# Mutating a nanobody against a Pseudomonas sugar diacide regulator

The target was the sugar diacide regulator of the Pseudomonas syringae group, possibly a single domain of the full protein.

Target sequence: MGRLHNHVQLLDTLCKWFEYSGESQACAEALGIHRNSLRYRLEKIGELTGCDPYKTDDLLRLYLGAQMITRHD

The site combined helical residues, including L10, L11, L48, T49, L62, G65 and A66, with loop residues near both ends of the chain, such as L4, H7 and M68 to D73. The binder was a nanobody of 120 residues, numbered sequentially rather than by an antibody scheme.

Starting design: DVQLVESGGGLVQPGGSLRLSCAASGDTSLILKMGWYRQAPGKQRELVATITFRGRTEYADSVKGRFTISRDNAKNTVYLQMNSLRPEDTAVYYCNAVPLARGGGQEPYWGQGTLVTVSS

Predicted starting complex, target first:
Amino acid sequence: MGRLHNHVQLLDTLCKWFEYSGESQACAEALGIHRNSLRYRLEKIGELTGCDPYKTDDLLRLYLGAQMITRHD
Amino acid sequence: DVQLVESGGGLVQPGGSLRLSCAASGDTSLILKMGWYRQAPGKQRELVATITFRGRTEYADSVKGRFTISRDNAKNTVYLQMNSLRPEDTAVYYCNAVPLARGGGQEPYWGQGTLVTVSS
Repeated sequence: MGRLHNHVQLLDTLCKWFEYSGESQACAEALGIHRNSLRYRLEKIGELTGCDPYKTDDLLRLYLGAQMITRHD
Repeated sequence: DVQLVESGGGLVQPGGSLRLSCAASGDTSLILKMGWYRQAPGKQRELVATITFRGRTEYADSVKGRFTISRDNAKNTVYLQMNSLRPEDTAVYYCNAVPLARGGGQEPYWGQGTLVTVSS
């Protein structure tokens, strides 16, 4: 599992990535990080989930999973 | 796989307090939510409290105001602070963790459980 604080950061990144329609510049700016750091986080998300956050179907599945489990209102 | 180990159970008098801990180890999944469930003899396992990765908490009505779930991300640990304990809180308490699974498989990981006995 690694460290929980790293996972929280990755999950927040995933949600922003979806909400900004996978637009790298806008997403990185919203997170307050460089685009290279965003790329690294997306790669880690892919590694940990077995999905590709750059593919539309995978990204949707990841986002909906996170939202439904956290009881999004 | 993720392994969960609960601790902190024991025998306590009514009105007393206990703090349960659940230490998570291993790496294979992002964890969306962690929680505590309990099972008394002859009863079904029931939800006690959950906490999401964003920190949103939920509680069973029977424990609201008495129990607090929290986490320490640096230690990969989730806690359940149990105050004003009652005999009906007697149960085996289980920690669980719900992963963000690939392909929609999101089977929770469960700990072994820790026994809490509240007896006068």

Every structure and binding effect described here was predicted by computation, not measured. At each step, a script mutated the incumbent, the best design so far, and the variant was compared with it. All mutations were in the binder.

## Step 1: L30I

L30I, in CDR1, was predicted to be damaging. The leucine had rested against target H7, L10, L11, L48 and T49, a largely nonpolar patch, whereas the isoleucine variant could not be placed reliably. Isoleucine is equally hydrophobic but branches closer to the backbone, so shape probably mattered here. L30 stayed.

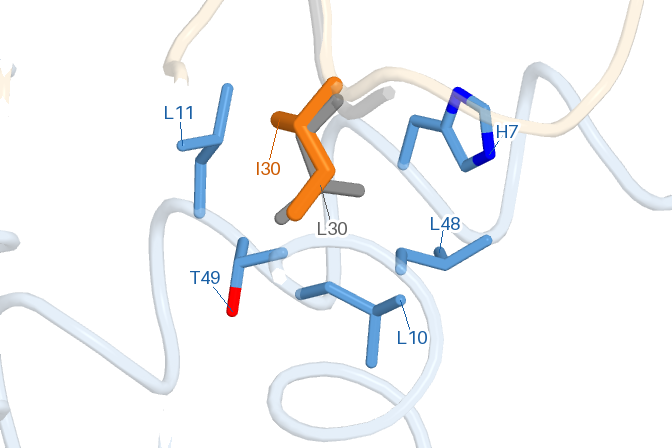
L30I beside target H7, L10, L11, L48 and T49, with the old side chain gray, the new one orange and target residues blue. In every panel, a dashed line is a polar contact in that particular model; a bond that most other predictions lack is treated as absent in the text.

## Step 2: T28H, R102G and Q106E

With T28H, R102G and Q106E, the modelled interaction was essentially unchanged. CDR1 position 28 only grazed the target either way. In CDR3, R102's packing on target T49 and G50 dwindled to a light touch on T49 and C51, and E106 lost the glutamine's contact with target I69. A new hydrogen bond from binder I31's backbone to target H7, and binder R56 packing on H72, may have compensated. The incumbent remained.

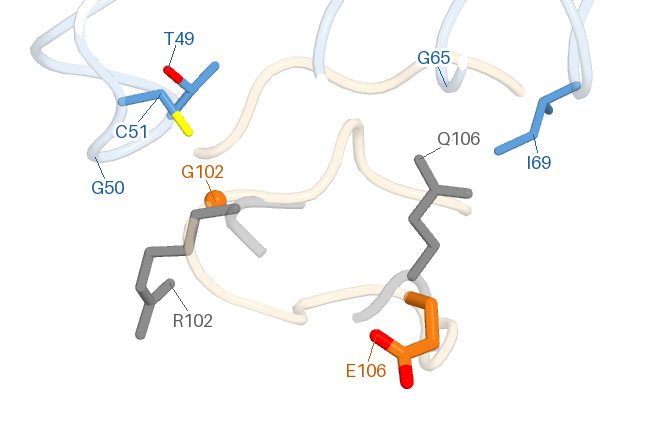
R102G and Q106E with target T49, G50, C51, G65 and I69.

## Step 3: R56M and L100K

The modelled interaction got weaker with R56M and L100K, and no dependable pose emerged. R56 in CDR2 had formed a salt bridge with target D73, which methionine cannot make. L100 in CDR3 had lain against target L62 and G65, a nonpolar spot for a charged lysine. Either change could have been responsible, and neither was kept.

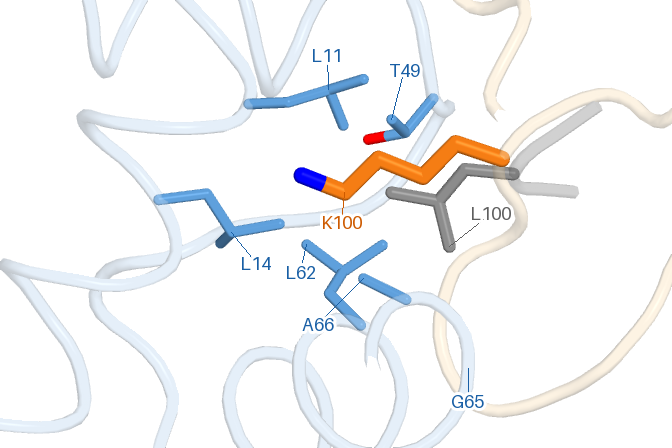
L100K laid onto the earlier pose, among target L11, L14, T49, L62, G65 and A66.

## Step 4: L32H, L100S and R102L

L32H, L100S and R102L together were predicted to be damaging and were discarded. L32 in CDR1 had packed against target L11, A66 and I69, so both it and L100 gave up hydrophobic contacts for more polar side chains. That plausibly explained why the complex became uncertain, although the loss of R102 from beside target T49 could also have contributed.

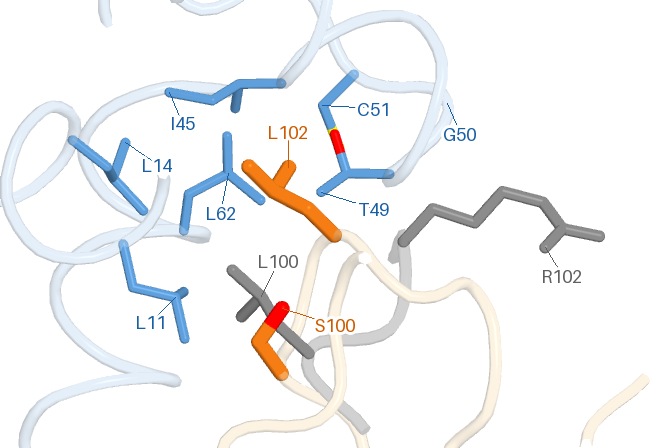
R102L and L100S laid onto the earlier pose, near target L11, L14, T49, G50 and L62.

## Step 5: L100G and G103N

Pairing L100G with G103N weakened the modelled interaction. Glycine left no side chain to cover target L62 and G65, while asparagine added bulk in CDR3 where G103 had just brushed target C51 and R61. The variant had no convincing position on the target, and the incumbent stood.

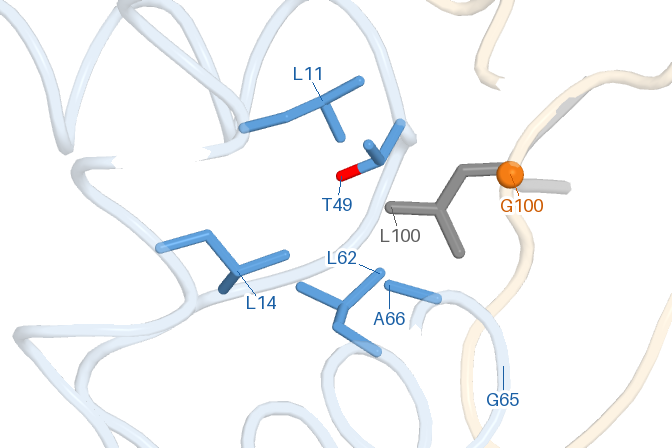
L100G laid onto the earlier pose, among target L11, L14, T49, L62, G65 and A66.

## Step 6: T28F, L32Y and G104M

The combination of T28F, L32Y and G104M was predicted to be damaging. All three enlarged a side chain: T28 had skimmed target M1 and L48, L32 had fitted against L11, A66 and I69, and G104 in CDR3 had sat close to R61. Crowding was a reasonable guess, but without a trustworthy pose it could not be located. The set was dropped.

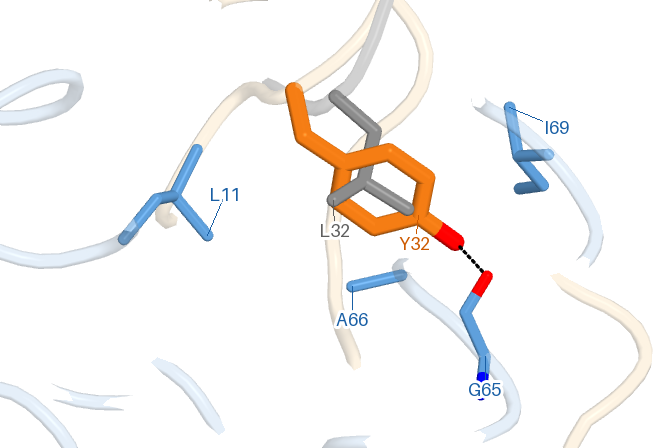
L32Y with target L11, G65, A66 and I69.

## Step 7: R56E and E58D

R56E and E58D, both in CDR2, were predicted to be tolerated. Reversing the charge at 56 removed the salt bridge to target D73 and left only a glancing contact with T70. D58 brushed target H72, where E58 had made no lasting contact. The salt bridge therefore seemed dispensable, perhaps because exposed charges are already well solvated. With no gain, the incumbent was retained.

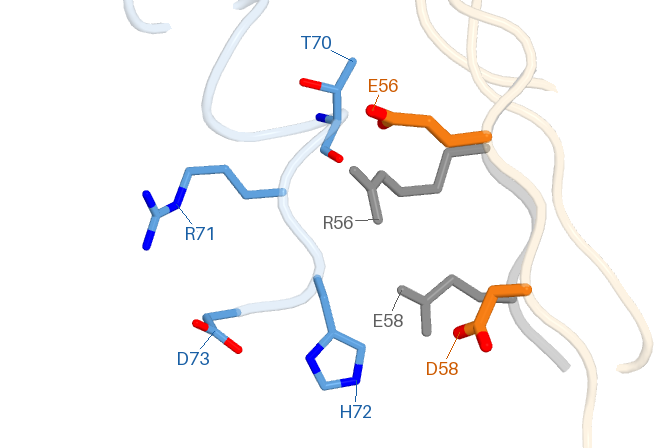
R56E and E58D with target T70, R71, H72 and D73.

## Step 8: P99V

The modelled interaction got stronger with P99V. Neither residue at this CDR3 position held a contact with the target, so the effect appeared indirect: removing proline's ring may have let the loop settle differently.

Binder G103 gained a backbone-to-backbone hydrogen bond with target T49, Q106 bonded to the backbone of target G65, and framework N76 bonded to target H7. Some packing was lost, including binder L30 on target H7 and L100 on L62. This variant became the incumbent.

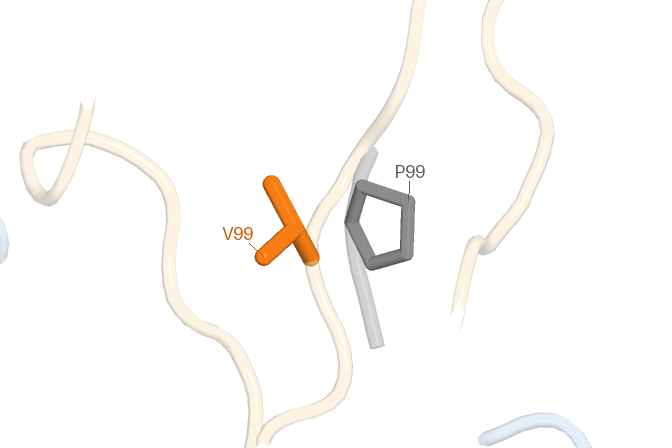
P99V, with no target residue close enough to be drawn.

## Step 9: L100Q, Q106K and P108A

L100Q, Q106K and P108A, all in CDR3, made the modelled interaction much weaker, leaving the binding arrangement unresolved. Glutamine put a polar group where L100 had packed on target G65. Lysine replaced the Q106 amide that bonded to that residue's backbone and lay against target I69. P108 had no stable contact, making the first two the likelier causes. None was adopted.

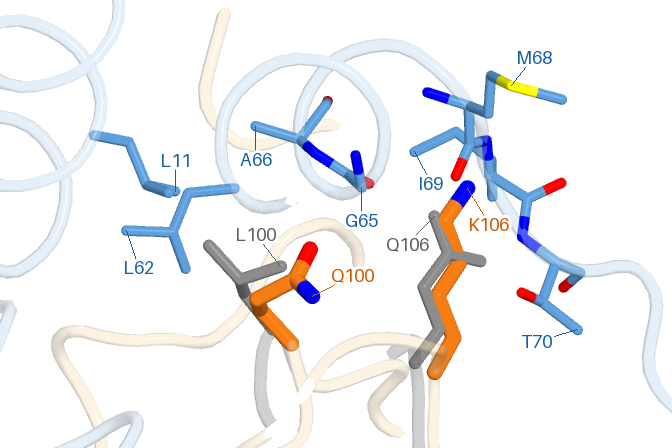
L100Q and Q106K laid onto the earlier pose, near target L62, G65, A66, M68 and I69.

## Step 10: G26S, L30Y and R102Y

G26S, L30Y and R102Y were predicted to be severely damaging and were rejected. G26 in CDR1 had not engaged the target, but L30 had nestled against target L10, L11 and L48, and R102 had packed on T49 and bonded to the E47 backbone. No credible pose was found. Tyrosine may have fitted poorly at 30, as isoleucine apparently had, though this step did not isolate it.

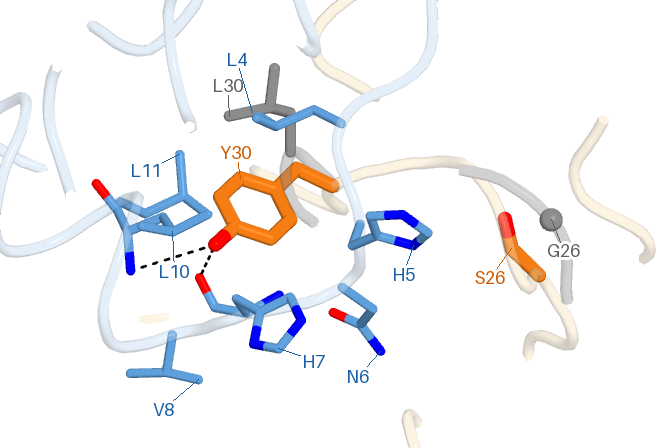
L30Y and G26S with target L4 to V8, L10 and L11.

## Step 11: S29R, L100V and G103R

The modelled interaction became far weaker with S29R, L100V and G103R. Bulky cations replaced S29 in CDR1, which had touched target H7 and L10, and G103, whose backbone had paired with target T49. Valine kept position 100 hydrophobic but shortened its reach. The variant could not be positioned with any certainty, so the cause stayed open and the incumbent was unchanged.

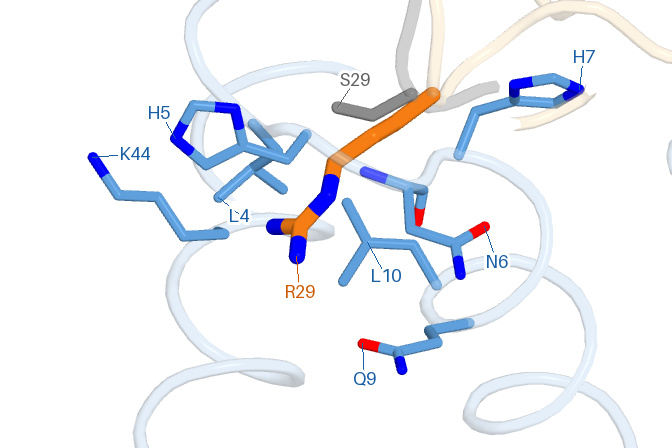
S29R laid onto the earlier pose, near target L4, H7, Q9, L10 and K44.

## Step 12: A101G and G104A

A101G and G104A, in CDR3, were predicted to be advantageous. G104 had only skirted target C51, R61, L62 and G65, whereas alanine packed on R61 and L62, suggesting that a methyl group filled a small gap. Position 101 remained in light contact with target T49 and now also grazed L48, and glycine may have eased the loop's turn. Both were carried forward, their contributions unseparated.

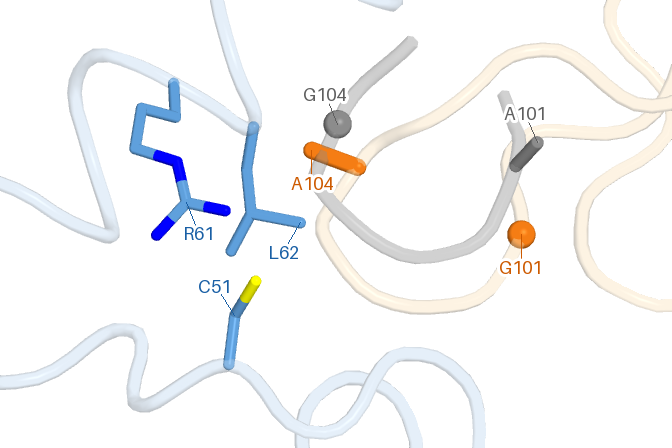
G104A and A101G with target C51, R61 and L62.

## Step 13: S29Y, K33S and V98Q

S29Y, K33S and V98Q strengthened the modelled interaction. Where S29 had packed only on target L10, tyrosine spread across L4, H5, L10, K44 and L48, and its backbone bonded to that of L10. A broad ring is well suited to covering leucines and the aliphatic stem of a lysine.

S33 in CDR1 gave up most of the lysine's contact with target I69, and position 98 in CDR3 shifted from I69 to H72. The target's tail also gained partners: binder L47 packed on R71, E58 formed a salt bridge with it, and Q106 bonded to the T70 backbone. All three mutations entered the incumbent.

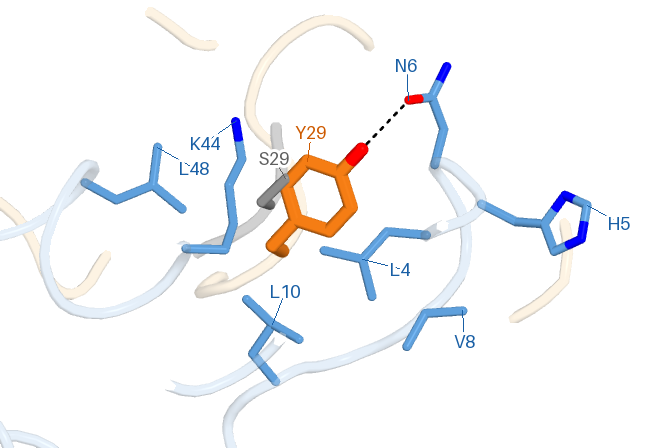
S29Y with target L4, H5, N6, V8, L10, K44 and L48.

## Step 14: Y29A, Q98V and V99I

Y29A, Q98V and V99I were predicted to be damaging. Alanine merely grazed target H7, L10 and L48, valine at 98 hardly reached H72, and position 99 still made no sustained contact. Binder D27 also came away from target L48, and binder L47 from R71. The losses were consistent with useful roles for Y29 and Q98, and the incumbent was kept.

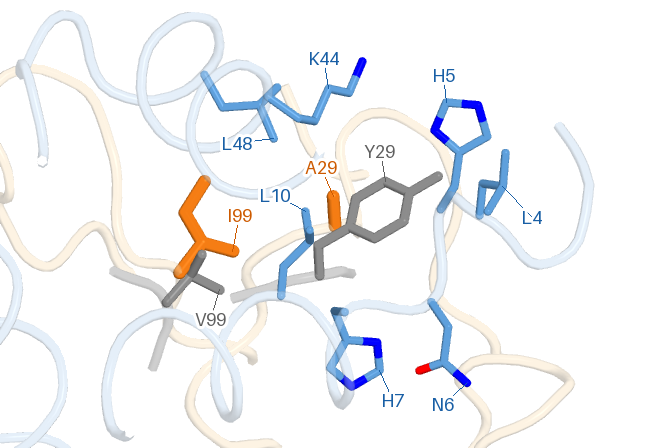
Y29A and V99I with target L4, H5, H7, L10, K44 and L48.

## Step 15: L100K

On its own, L100K made the modelled interaction much weaker. The leucine had packed on target G65, whose lack of a side chain lets a partner approach the helix closely. With lysine, no reliable complex formed in the prediction, probably because a charge was costly in this nonpolar hollow. The result also suggested that L100K could have sufficed to explain step 3. L100 stayed.

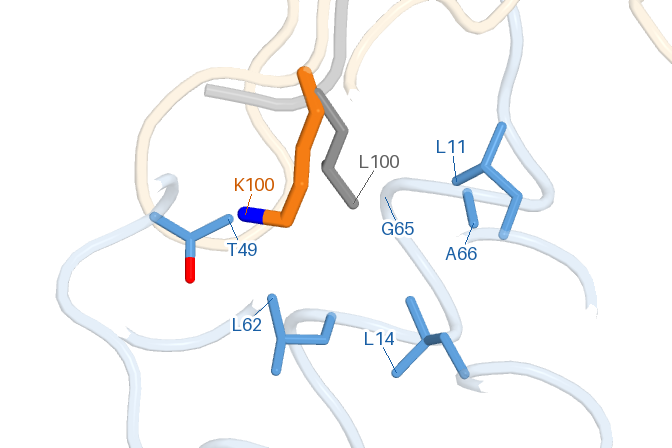
L100K laid onto the earlier pose, among target L11, L14, T49, L62, G65 and A66.

## Step 16: Y29M, T52S and R54H

The modelled interaction got weaker with Y29M, T52S and R54H. Methionine packed on target L4 and N6 but did not reproduce tyrosine's hold on L10, K44 and L48, so hydrophobicity alone seemed insufficient. In CDR2, S52 loosened the contact with target I69, while position 54 stayed marginal near Q67. Binder F53 traded target I69 for C15, and binder I31 reached H7, but the variant was set aside.

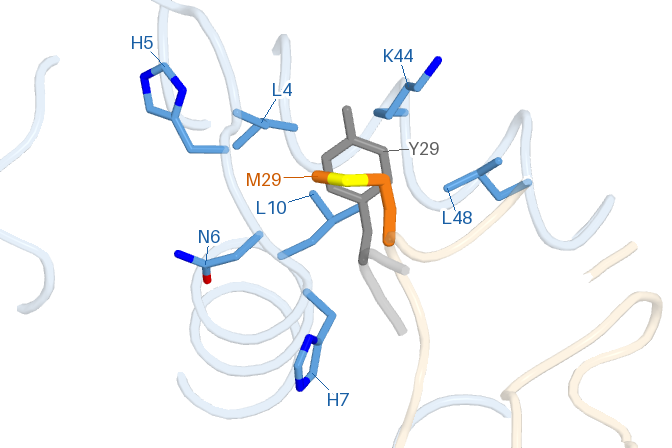
Y29M with target L4, H5, N6, H7, L10, K44 and L48.

## Step 17: T52N

T52N was predicted to be tolerated. Threonine had packed on target I69, while asparagine only brushed I69 and T70. Binder L47 and E58 lost their contacts with target R71, and Q106 lost its bond to the G65 backbone. The contacts did not explain why this cost so little. The incumbent kept T52.

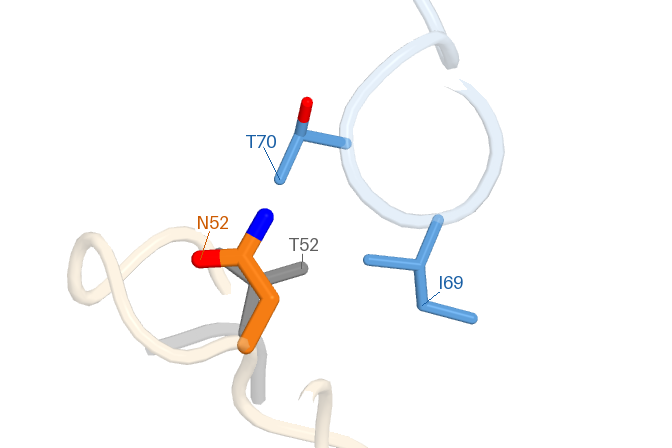
T52N with target I69 and T70.

## Step 18: L32V, E58V and G105L

L32V, E58V and G105L were predicted to be advantageous. V32 preserved the packing on target L11 and A66 but released I69. V58 gave up the salt bridge to target R71 and lightly touched I69, and position 105 in CDR3 had no consistent contact before or after.

The gains lay in the framework: binder Y37 packed on target H72 and D73, and R45 bonded to the H72 backbone. Smaller side chains at 32 and 58 may have let the tail reposition, outweighing losses such as binder Y29's backbone bond to target L10. The three were adopted together.

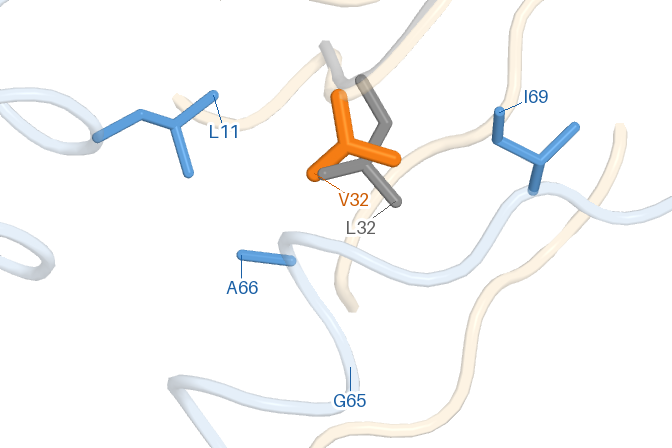
L32V with target L11, G65, A66 and I69.

## The final design

The best design came from step 18 and carried S29Y, L32V, K33S, E58V, V98Q, P99V, A101G, G104A and G105L. Its modelled interaction was much stronger than the starting design's, and its interface was predicted with confidence.

Final sequence: DVQLVESGGGLVQPGGSLRLSCAASGDTYLIVSMGWYRQAPGKQRELVATITFRGRTVYADSVKGRFTISRDNAKNTVYLQMNSLRPEDTAVYYCNAQVLGRGALQEPYWGQGTLVTVSS

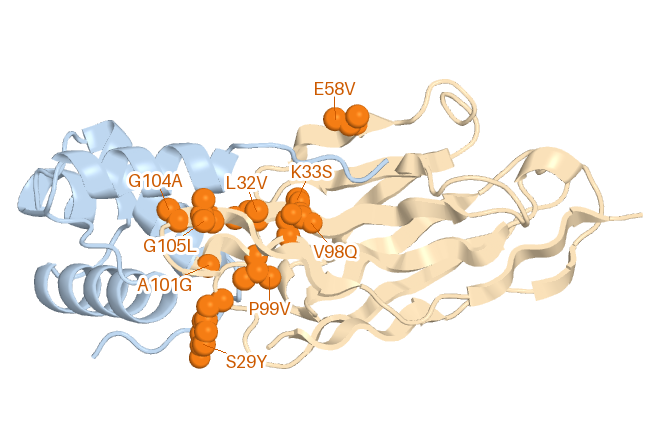
The whole final complex, with the target pale blue, the binder pale orange and side chains that differ from the start as orange spheres.

## What this target wants from a binder

The predictions favored closely fitted hydrophobic side chains on the helical face. Binder L30 covered target L10, L11 and L48, and binder L100 covered T49, G65 and A66. Every variant that replaced either leucine had a weaker modelled interaction, although only L30I and L100K were tested alone. Around them, the favored pattern was a broad aromatic at 29 across target L4, L10, K44 and L48, a modest aliphatic at 32 against L11 and A66, and alanine at 104 against R61 and L62. Binder F53, never mutated, added packing on target L11, C15 and A66.

In CDR3, the predictions preferred valine to proline at 99. The best design bonded to the target's backbone through G103 at T49, R102 at E47, and Q106 at G65 and M68, though positions 102 and 106 had tolerated change early on. Target H72 was held by hydrogen bonds from binder Y37, R45 and Q98, and by packing that included P108 and W110.

The predictions argued against charge at 100, branching near the backbone at 30, and giving up the ring at 29. Large side chains at 103 and 104, and rings at 32, appeared only in combinations predicted to be damaging, so they merited caution. Salt bridges to target R71 and D73 seemed expendable beside well-fitted packing and backbone hydrogen bonds.